# A nanobody against a bacterial DUF4286 protein, mutant by mutant

The surface this nanobody covers is made of two helical stretches, their neighbouring loops and a little of one strand. It belongs to a bacterial DUF4286 domain-containing protein, and it mixes acidic and basic side chains with tyrosines and small hydrophobic patches. Both the structures and the changes in binding described here come from a model's predictions, with nothing measured at the bench.

The target sequence is: MFVFTVRVEMEKSHAEQWYKFMTQKHIQDVLDTNYFEKAELEIVLSDNDETSRFVSRYYFIEMELYERYLTKYAPKLRAEHSELFGDKVKAERTVSELKEYCFT

The starting nanobody is: EVQLLESGGGLVQPGGSLRLSCAASGRTSSIRIMAWFRQAPGKERELVSEINRGGNTFYADSVKGRFTISRDNSKNTLYLQMNSLKPEDTAVYYCNALAIESLRKKDYWGQGTLVTVSS

The predicted pose of the binder on its target:
Amino acid sequence: MFVFTVRVEMEKSHAEQWYKFMTQKHIQDVLDTNYFEKAELEIVLSDNDETSRFVSRYYFIEMELYERYLTKYAPKLRAEHSELFGDKVKAERTVSELKEYCFT
Amino acid sequence: EVQLLESGGGLVQPGGSLRLSCAASGRTSSIRIMAWFRQAPGKERELVSEINRGGNTFYADSVKGRFTISRDNSKNTLYLQMNSLKPEDTAVYYCNALAIESLRKKDYWGQGTLVTVSS
Repeated sequence: MFVFTVRVEMEKSHAEQWYKFMTQKHIQDVLDTNYFEKAELEIVLSDNDETSRFVSRYYFIEMELYERYLTKYAPKLRAEHSELFGDKVKAERTVSELKEYCFT
Repeated sequence: EVQLLESGGGLVQPGGSLRLSCAASGRTSSIRIMAWFRQAPGKERELVSEINRGGNTFYADSVKGRFTISRDNSKNTLYLQMNSLKPEDTAVYYCNALAIESLRKKDYWGQGTLVTVSS
């Protein structure tokens, strides 16, 4: 199992609009591509009064599915986000592999 | 497992139209994405179009505006409407189904149907 993680930061004044866009449209649009098994949205609890931070996570079973998503859908979905938010939202993207540990 | 059977290929003049069909049978409920690929002589197989379970579509730039992918869920059938056909569309067209079974990707392929666009 792999995780595509997007960490975002923005001024608090943009957070409500961004959260509504993500929860009402964008996350479902990503899931509707059928390349991911599930998604999670985390609200980062922070002492920072100036900015808001969020983490979205999209889970997939093989790297090939993520590569197909990047080629076919990611440009359009990222463009839609940029049209609304442009430079107001800073984003960092990573991909990681989940490792499972069992006690014997 | 899934079986795929293509039909609708043939010879057509430039500017003409064809409609490809792909009948899916077997464990079709596990299919997430259906697609059309094509392979011209001496070239690698390339994606033409895909459609997912939610009805979202993707088209290769070379076919945008000319080809339309659709599916009939009641018949488990995938379609490709090909309009304004060009000689460069000549290829064997393959139906593909991507299924997820027990957290594993499985690709199923049809045998292909030949489309020839020539004067």

Residues are numbered sequentially along each chain, not by an antibody scheme, and belong to the nanobody unless marked as the target's. Each mutant is built on and compared with the reference, the best design up to that point.

## 1. What do p.Ile33Val and p.Gly54Asn do?

They make a poorer predicted binder, so the starting design remains the reference. Ile33 in CDR1 rests against target Tyr35, while Gly54 in CDR2 only grazes target Asn34. The mutant has no reliable pose, so neither the shorter valine nor the larger asparagine can be singled out.

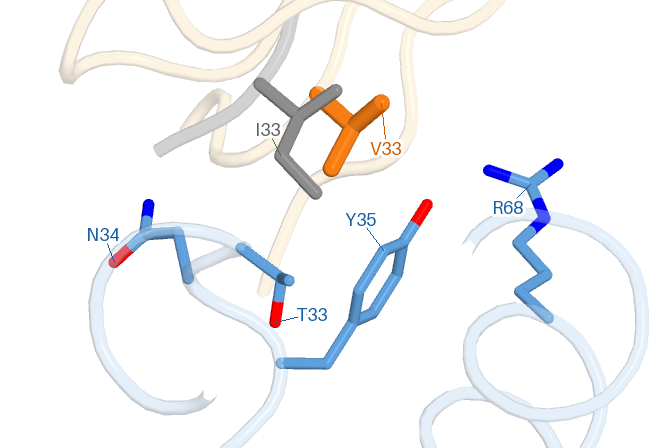
Close-up of p.Ile33Val near target Thr33, Asn34, Tyr35 and Arg68, with the old side chain gray, the new one orange and the target's residues blue. Dashes in these pictures mark polar contacts in a single prediction; the text counts only contacts that most of the models share.

## 2. What about p.Ile33Val and p.Gly54Asn with p.Thr57Val?

This mutant also comes out behind in the prediction. Thr57 in CDR2 brushes target Tyr73, and valine keeps its shape while removing its hydroxyl. That addition does not rescue the pair, and the placement stays uncertain.

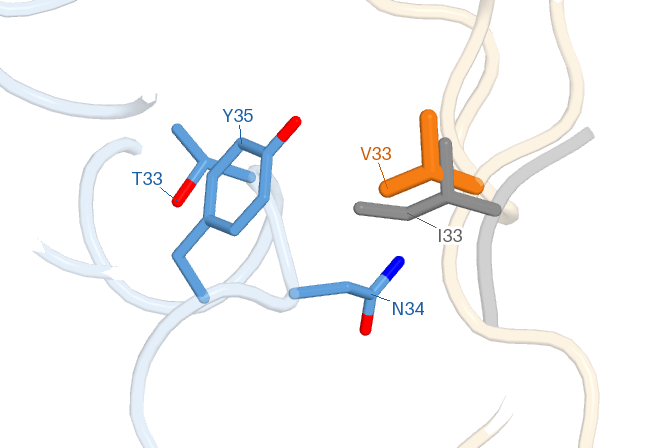
p.Ile33Val beside target Thr33, Asn34 and Tyr35.

## 3. How do p.Arg53His, p.Thr57Ser and p.Leu103Val fare?

The result is a far poorer predicted binder. All three original residues sit at the margins: Arg53 near target Asn34, Thr57 near target Tyr73, and CDR3's Leu103 near target Met1 and Ile61. Such light contacts do not explain the large drop, and no dependable pose emerges.

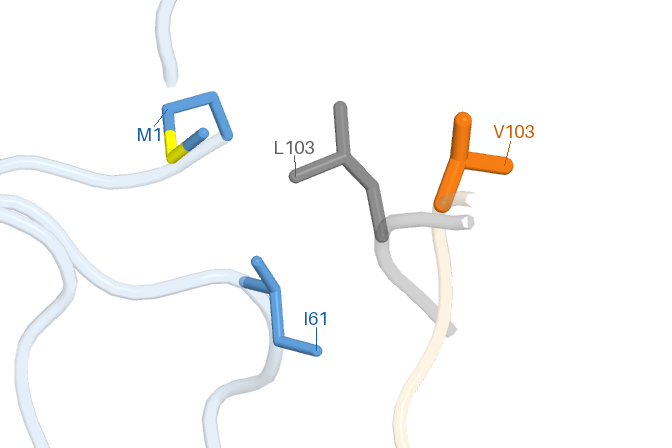
p.Leu103Val overlaid on the reference pose, with target Met1 and Ile61.

## 4. What follows from p.Arg53Glu, p.Thr57Ile and p.Phe58Val?

The prediction puts this mutant far behind, without settling on a pose. Phe58 in CDR2 lies against target Lys72, whose long side chain suits an aromatic face. Valine may offer too little surface, though the charge reversal at 53 and the bulkier residue at 57 could also contribute.

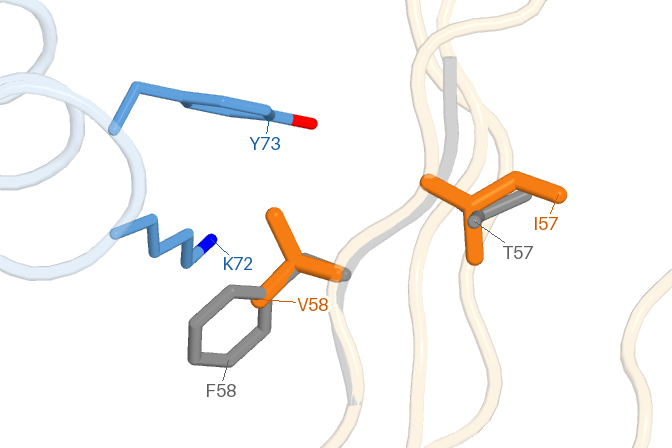
p.Phe58Val and p.Thr57Ile overlaid on the reference pose, with target Lys72 and Tyr73.

## 5. Where do p.Arg32Tyr, p.Gly54Leu and p.Arg104Ser lead?

They lead to a much poorer predicted binder. Arg32 in CDR1 leans on target Asn34 and forms a salt bridge with target Glu37, which tyrosine cannot reproduce. That is a plausible cost, since Gly54 and Arg104 only skim the target, but the mutant cannot be placed reliably.

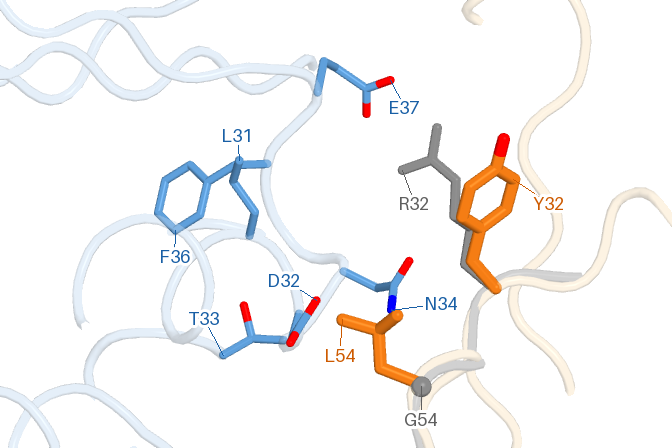
p.Arg32Tyr and p.Gly54Leu overlaid on the reference pose, with target residues including Asp32, Asn34 and Glu37.

## 6. What happens with p.Ile33Phe, p.Ile100Ser and p.Lys105Glu?

This mutant falls far behind in the prediction, and its pose is uncertain. Serine removes the hydrophobic bulk that Ile100 sets against target Ile61, and phenylalanine may crowd target Tyr35. Glutamate replaces Lys105's salt bridge to target Glu64 with a potentially repulsive charge.

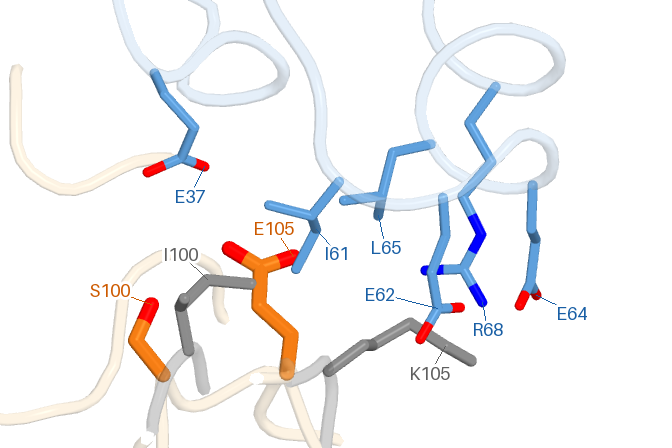
p.Lys105Glu and p.Ile100Ser overlaid on the reference pose, with target residues including Ile61, Glu62 and Glu64.

## 7. What comes of p.Arg53Gly, p.Phe58Trp and p.Leu103Phe?

A poorer predicted binder comes of them. Tryptophan keeps an aromatic ring at the position facing target Lys72, while the other substitutions alter peripheral residues. Without a trustworthy pose, bulkier rings and a more flexible CDR2 remain equally possible causes.

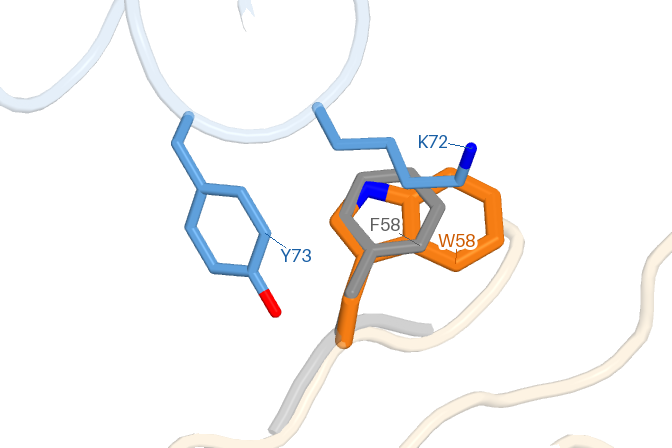
p.Phe58Trp beside target Lys72 and Tyr73.

## 8. How does the design take p.Arg32Tyr, p.Ile33Gly and p.Asn52Gly?

It comes out far behind in the prediction, with no convincing pose. Asn52 in CDR2 hydrogen-bonds to the backbone of target Asp32 and Thr33. Removing its side chain, along with Arg32's charge and Ile33's bulk, probably strips too much from one patch.

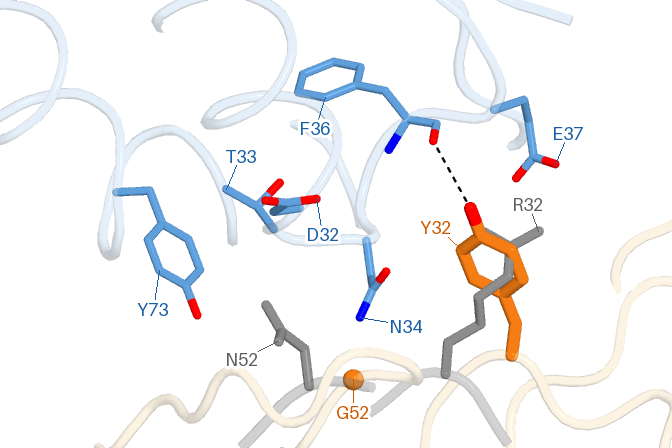
p.Arg32Tyr and p.Asn52Gly near target residues including Asp32, Thr33, Asn34 and Glu37.

## 9. What do p.Gly54Asn, p.Ala99Ser and p.Lys105Tyr change?

The mutant is a better predicted binder and becomes the reference. Lys105 paired with target Glu64 but also sat near the like charge of target Arg68. Tyr105 gives up that salt bridge and lies across target Glu62, Glu64 and Leu65, while Asp107 gains a salt bridge to target Arg68. A neutral ring may suit this mixed-charge patch better.

Asn54 lightly touches target Asp32 and Asn34, and Ser99 makes no lasting contact. Target Asn34 gains packing from Ile33 and a backbone hydrogen bond with Arg53, while Asn52 stops packing against target Thr33. No single substitution can take the credit.

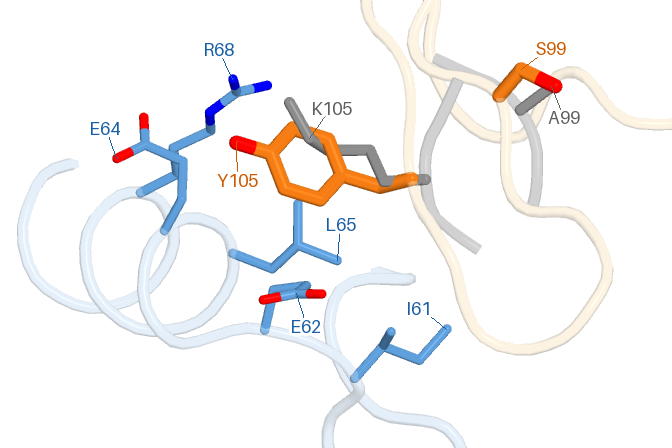
p.Lys105Tyr and p.Ala99Ser with target Ile61, Glu62, Glu64, Leu65 and Arg68.

## 10. How do p.Arg32Met and p.Leu98Val compare?

They leave the mutant far behind in the prediction, with no reliable placement. Methionine is long but lacks the charge that pairs Arg32 with target Glu37. In CDR3, valine may be too short to reach target Leu65 as Leu98 does.

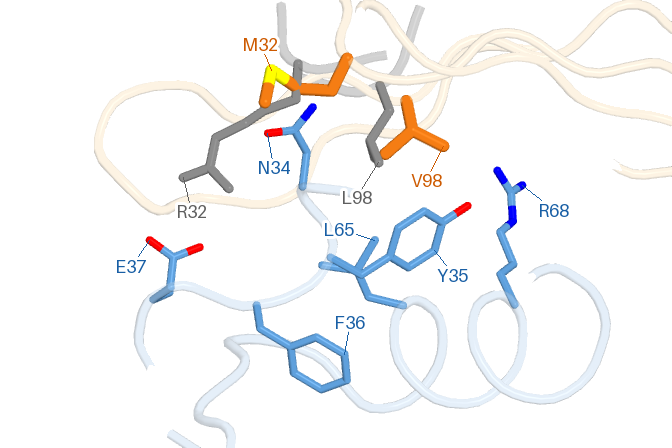
p.Arg32Met and p.Leu98Val near target residues including Tyr35, Glu37 and Leu65.

## 11. What results from p.Ile33Val, p.Arg53Lys and p.Thr57Val?

This mutant comes out ahead in the prediction, and all three substitutions carry forward. Val33 sits more lightly on target Asn34 and Tyr35 than isoleucine did, and Leu98 now packs against that tyrosine, perhaps using the freed room. Lys53 rests on target Asn34 in place of the earlier backbone hydrogen bond, and Val57 still only brushes target Tyr73.

Val33, Asn54 and Val57 fared poorly together in mutant 2, so their effect seems to depend on the surrounding sequence.

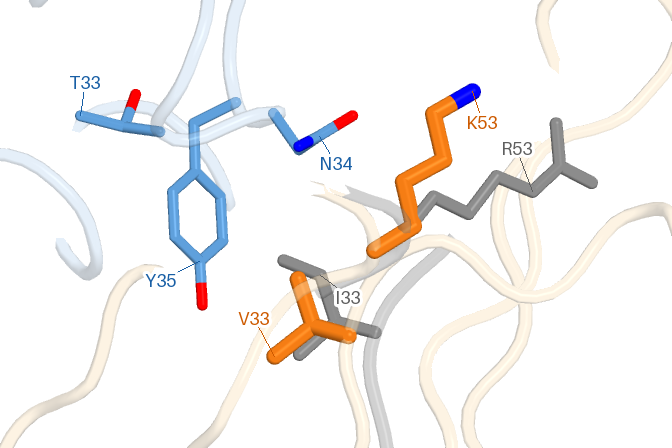
p.Ile33Val and p.Arg53Lys beside target Thr33, Asn34 and Tyr35.

## 12. What is the effect of p.Val33Ile, p.Asn54Phe and p.Ser99Ala?

The mutant is a far poorer predicted binder. In the current reference, Asn54 packs against target Asp32 and hydrogen-bonds to target Asn34. Phenylalanine touches both but loses the bond, a likely cost on this polar patch. Ile33 regains target Tyr35 as Leu98 loses it, and Ala99 makes no steady contact. Lys53 also slips off target Asn34, and Leu103 off target Met1.

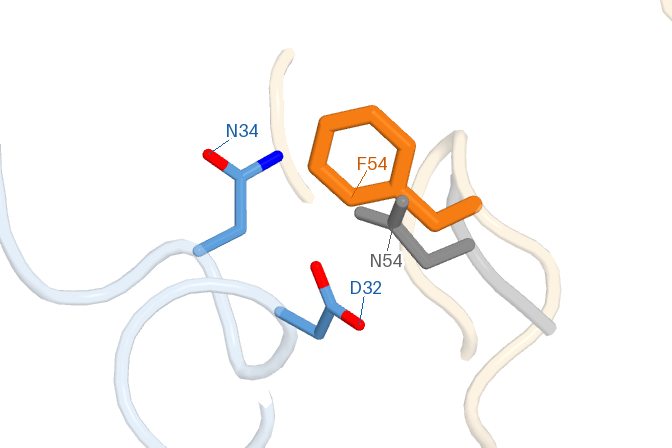
p.Asn54Phe beside target Asp32 and Asn34.

## 13. Where do p.Asn54Leu and p.Val57Met leave the design?

They leave it far behind in the prediction, without a dependable pose. Leucine is close to asparagine in size but cannot hydrogen-bond to target Asn34 through its side chain. That echoes the phenylalanine result, although the longer methionine near target Tyr73 may share responsibility.

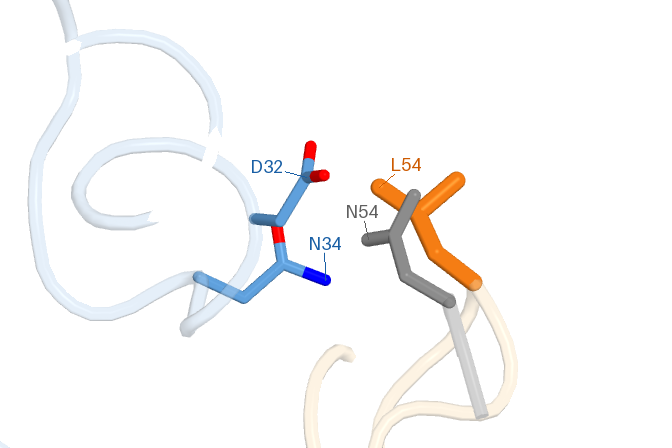
p.Asn54Leu beside target Asp32 and Asn34.

## 14. What do p.Gly55Asp and p.Lys106Thr bring?

They give a better predicted binder, which takes over as the reference. Neither position 55 in CDR2 nor 106 in CDR3 touches the target steadily, before or after. The contacts do not explain the gain, which might reflect loop shape or overall charge.

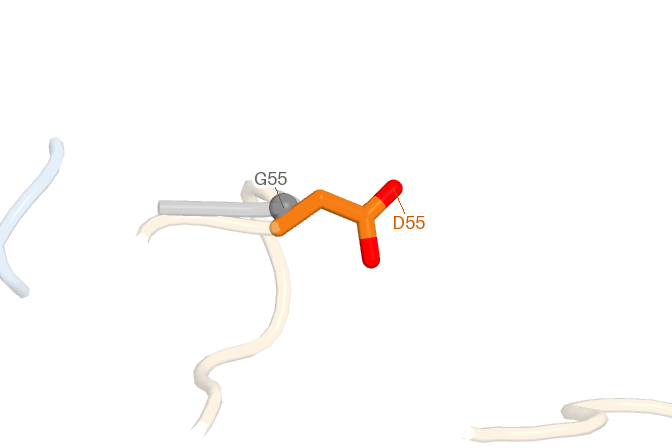
p.Gly55Asp, with no target residue close enough to be drawn.

## 15. How do p.Leu98Ile and p.Asp107Asn play out?

The prediction places this mutant far behind. Ile98 keeps target Leu65 but trades target Tyr35 for target Arg68. Asn107 hydrogen-bonds to target Glu64 instead of forming a salt bridge with that arginine, and Glu50 loses its hydrogen bond to target Tyr73.

New contacts appear, from Asn96 to target Arg68, Leu103 to target Glu37 and Tyr105 to target Ile61. They apparently cannot make up for the losses.

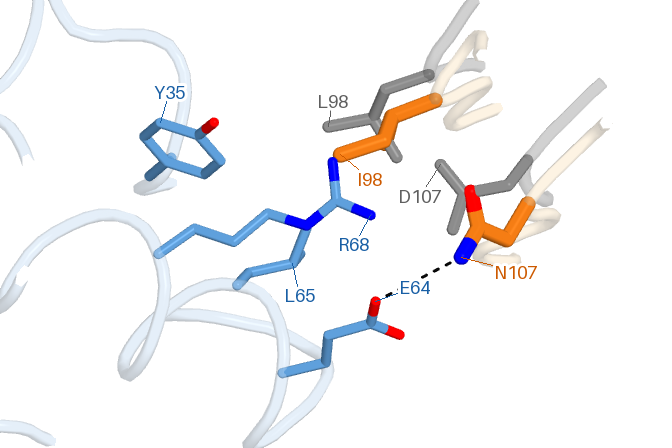
p.Leu98Ile and p.Asp107Asn with target Tyr35, Glu64, Leu65 and Arg68.

## 16. What happens with p.Glu50Lys and p.Val57Ile?

The pair makes a much poorer predicted binder, with an unresolved pose. Glu50 in CDR2 hydrogen-bonds to target Tyr35 and Tyr73 and forms a salt bridge with target Lys72. Lysine would set like charges face to face, a likelier cause than the extra carbon at peripheral position 57.

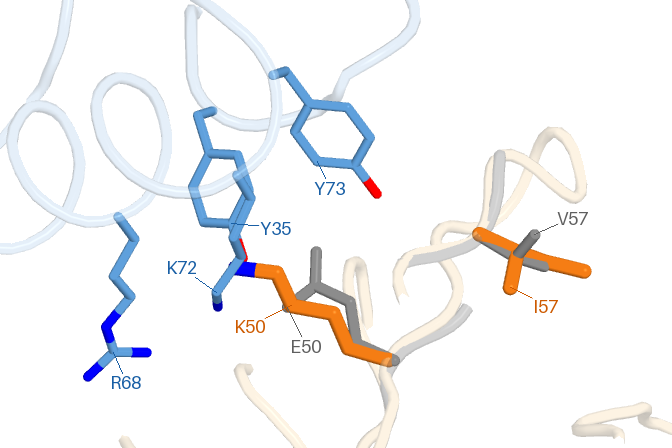
p.Glu50Lys and p.Val57Ile overlaid on the reference pose, with target Tyr35, Arg68, Lys72 and Tyr73.

## 17. How do p.Asn56Asp, p.Arg104Leu and p.Asp107Ser fare?

Together they come out far behind in the prediction, and the placement is unreliable. Asn56 in CDR2 hydrogen-bonds to the backbone of target Asp32 and touches target Tyr73. Aspartate loses the amide donor and adds negative charge beside that acidic residue. Serine gives up the salt bridge to target Arg68, while Arg104 had only glancing contact with target Ile61.

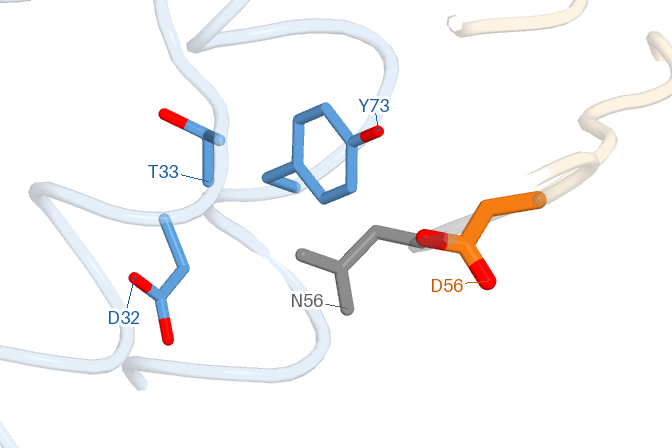
p.Asn56Asp beside target Asp32, Thr33 and Tyr73.

## 18. What comes of p.Glu50Trp, p.Phe58Glu and p.Leu103Tyr?

This is a far poorer predicted binder, lacking a credible pose. The acid and the aromatic ring around target Lys72 effectively swap places, which suggests their exact positions matter. Tyrosine also replaces the leucine resting on target Met1, so the cause is not isolated.

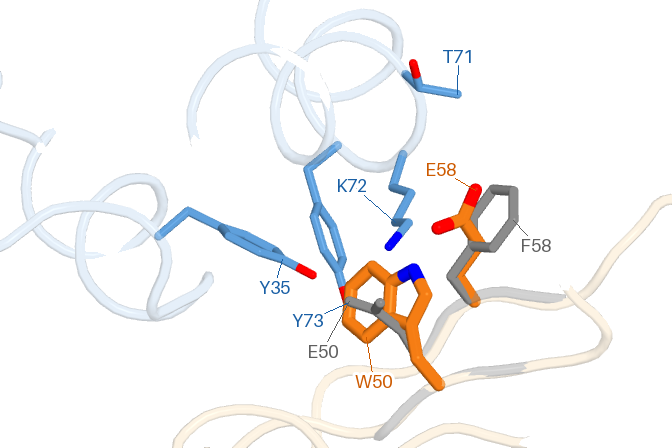
p.Glu50Trp and p.Phe58Glu overlaid on the reference pose, with target Tyr35, Thr71, Lys72 and Tyr73.

## 19. What follows from p.Phe58Asn, p.Tyr105Leu and p.Asp107Thr?

The mutant lands far behind in the prediction and cannot be placed with confidence. It removes the ring against target Lys72, the ring across target Glu62, Glu64 and Leu65, and the charge paired with target Arg68. Any of these losses could matter.

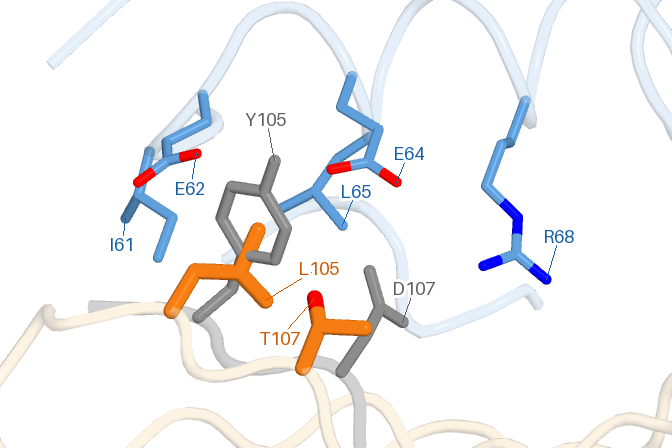
p.Tyr105Leu and p.Asp107Thr with target Ile61, Glu62, Glu64, Leu65 and Arg68.

## What this target wants

The best design is mutant 14, which carries the substitutions of mutants 9 and 11 as well as its own. It is a far better predicted binder than the start, though its modelled interface is only moderately confident.

Its sequence is: EVQLLESGGGLVQPGGSLRLSCAASGRTSSIRVMAWFRQAPGKERELVSEINKNDNVFYADSVKGRFTISRDNSKNTLYLQMNSLKPEDTAVYYCNALSIESLRYTDYWGQGTLVTVSS

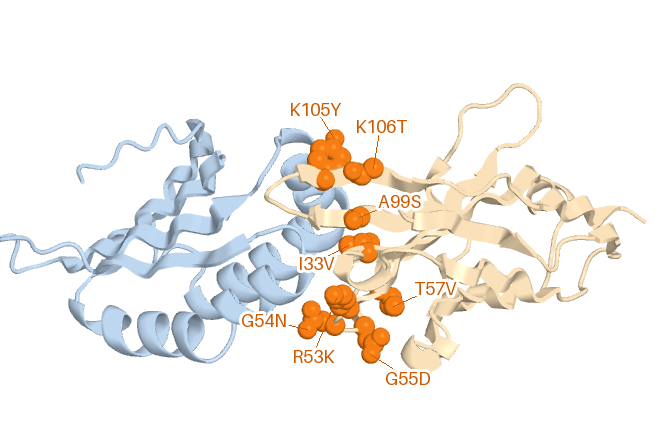
The final complex, with the target pale blue, the nanobody pale orange and side chains that differ from the start as orange spheres.

Since substitutions always came in groups, the preferences at single positions are inferences. The predictions favor three complementary charges: Arg32 for target Glu37, Glu50 for target Lys72 and Asp107 for target Arg68. Along target Asp32 to Asn34, they favor neutral hydrogen-bonding amides at 52, 54 and 56.

For packing, they favor Phe58 and framework Leu47 against target Lys72, and Tyr105 across target Glu62, Glu64 and Leu65. Aliphatic side chains complete the interface: Leu98 on target Tyr35 and Leu65, Ile100 on target Ile61 and Leu103 on target Met1. Small valines at 33 and 57 work in some sequence contexts.

The predictions argue against neutralizing or reversing the three paired charges, putting a hydrophobic residue at 54, replacing Phe58, or changing the length or branching of Leu98.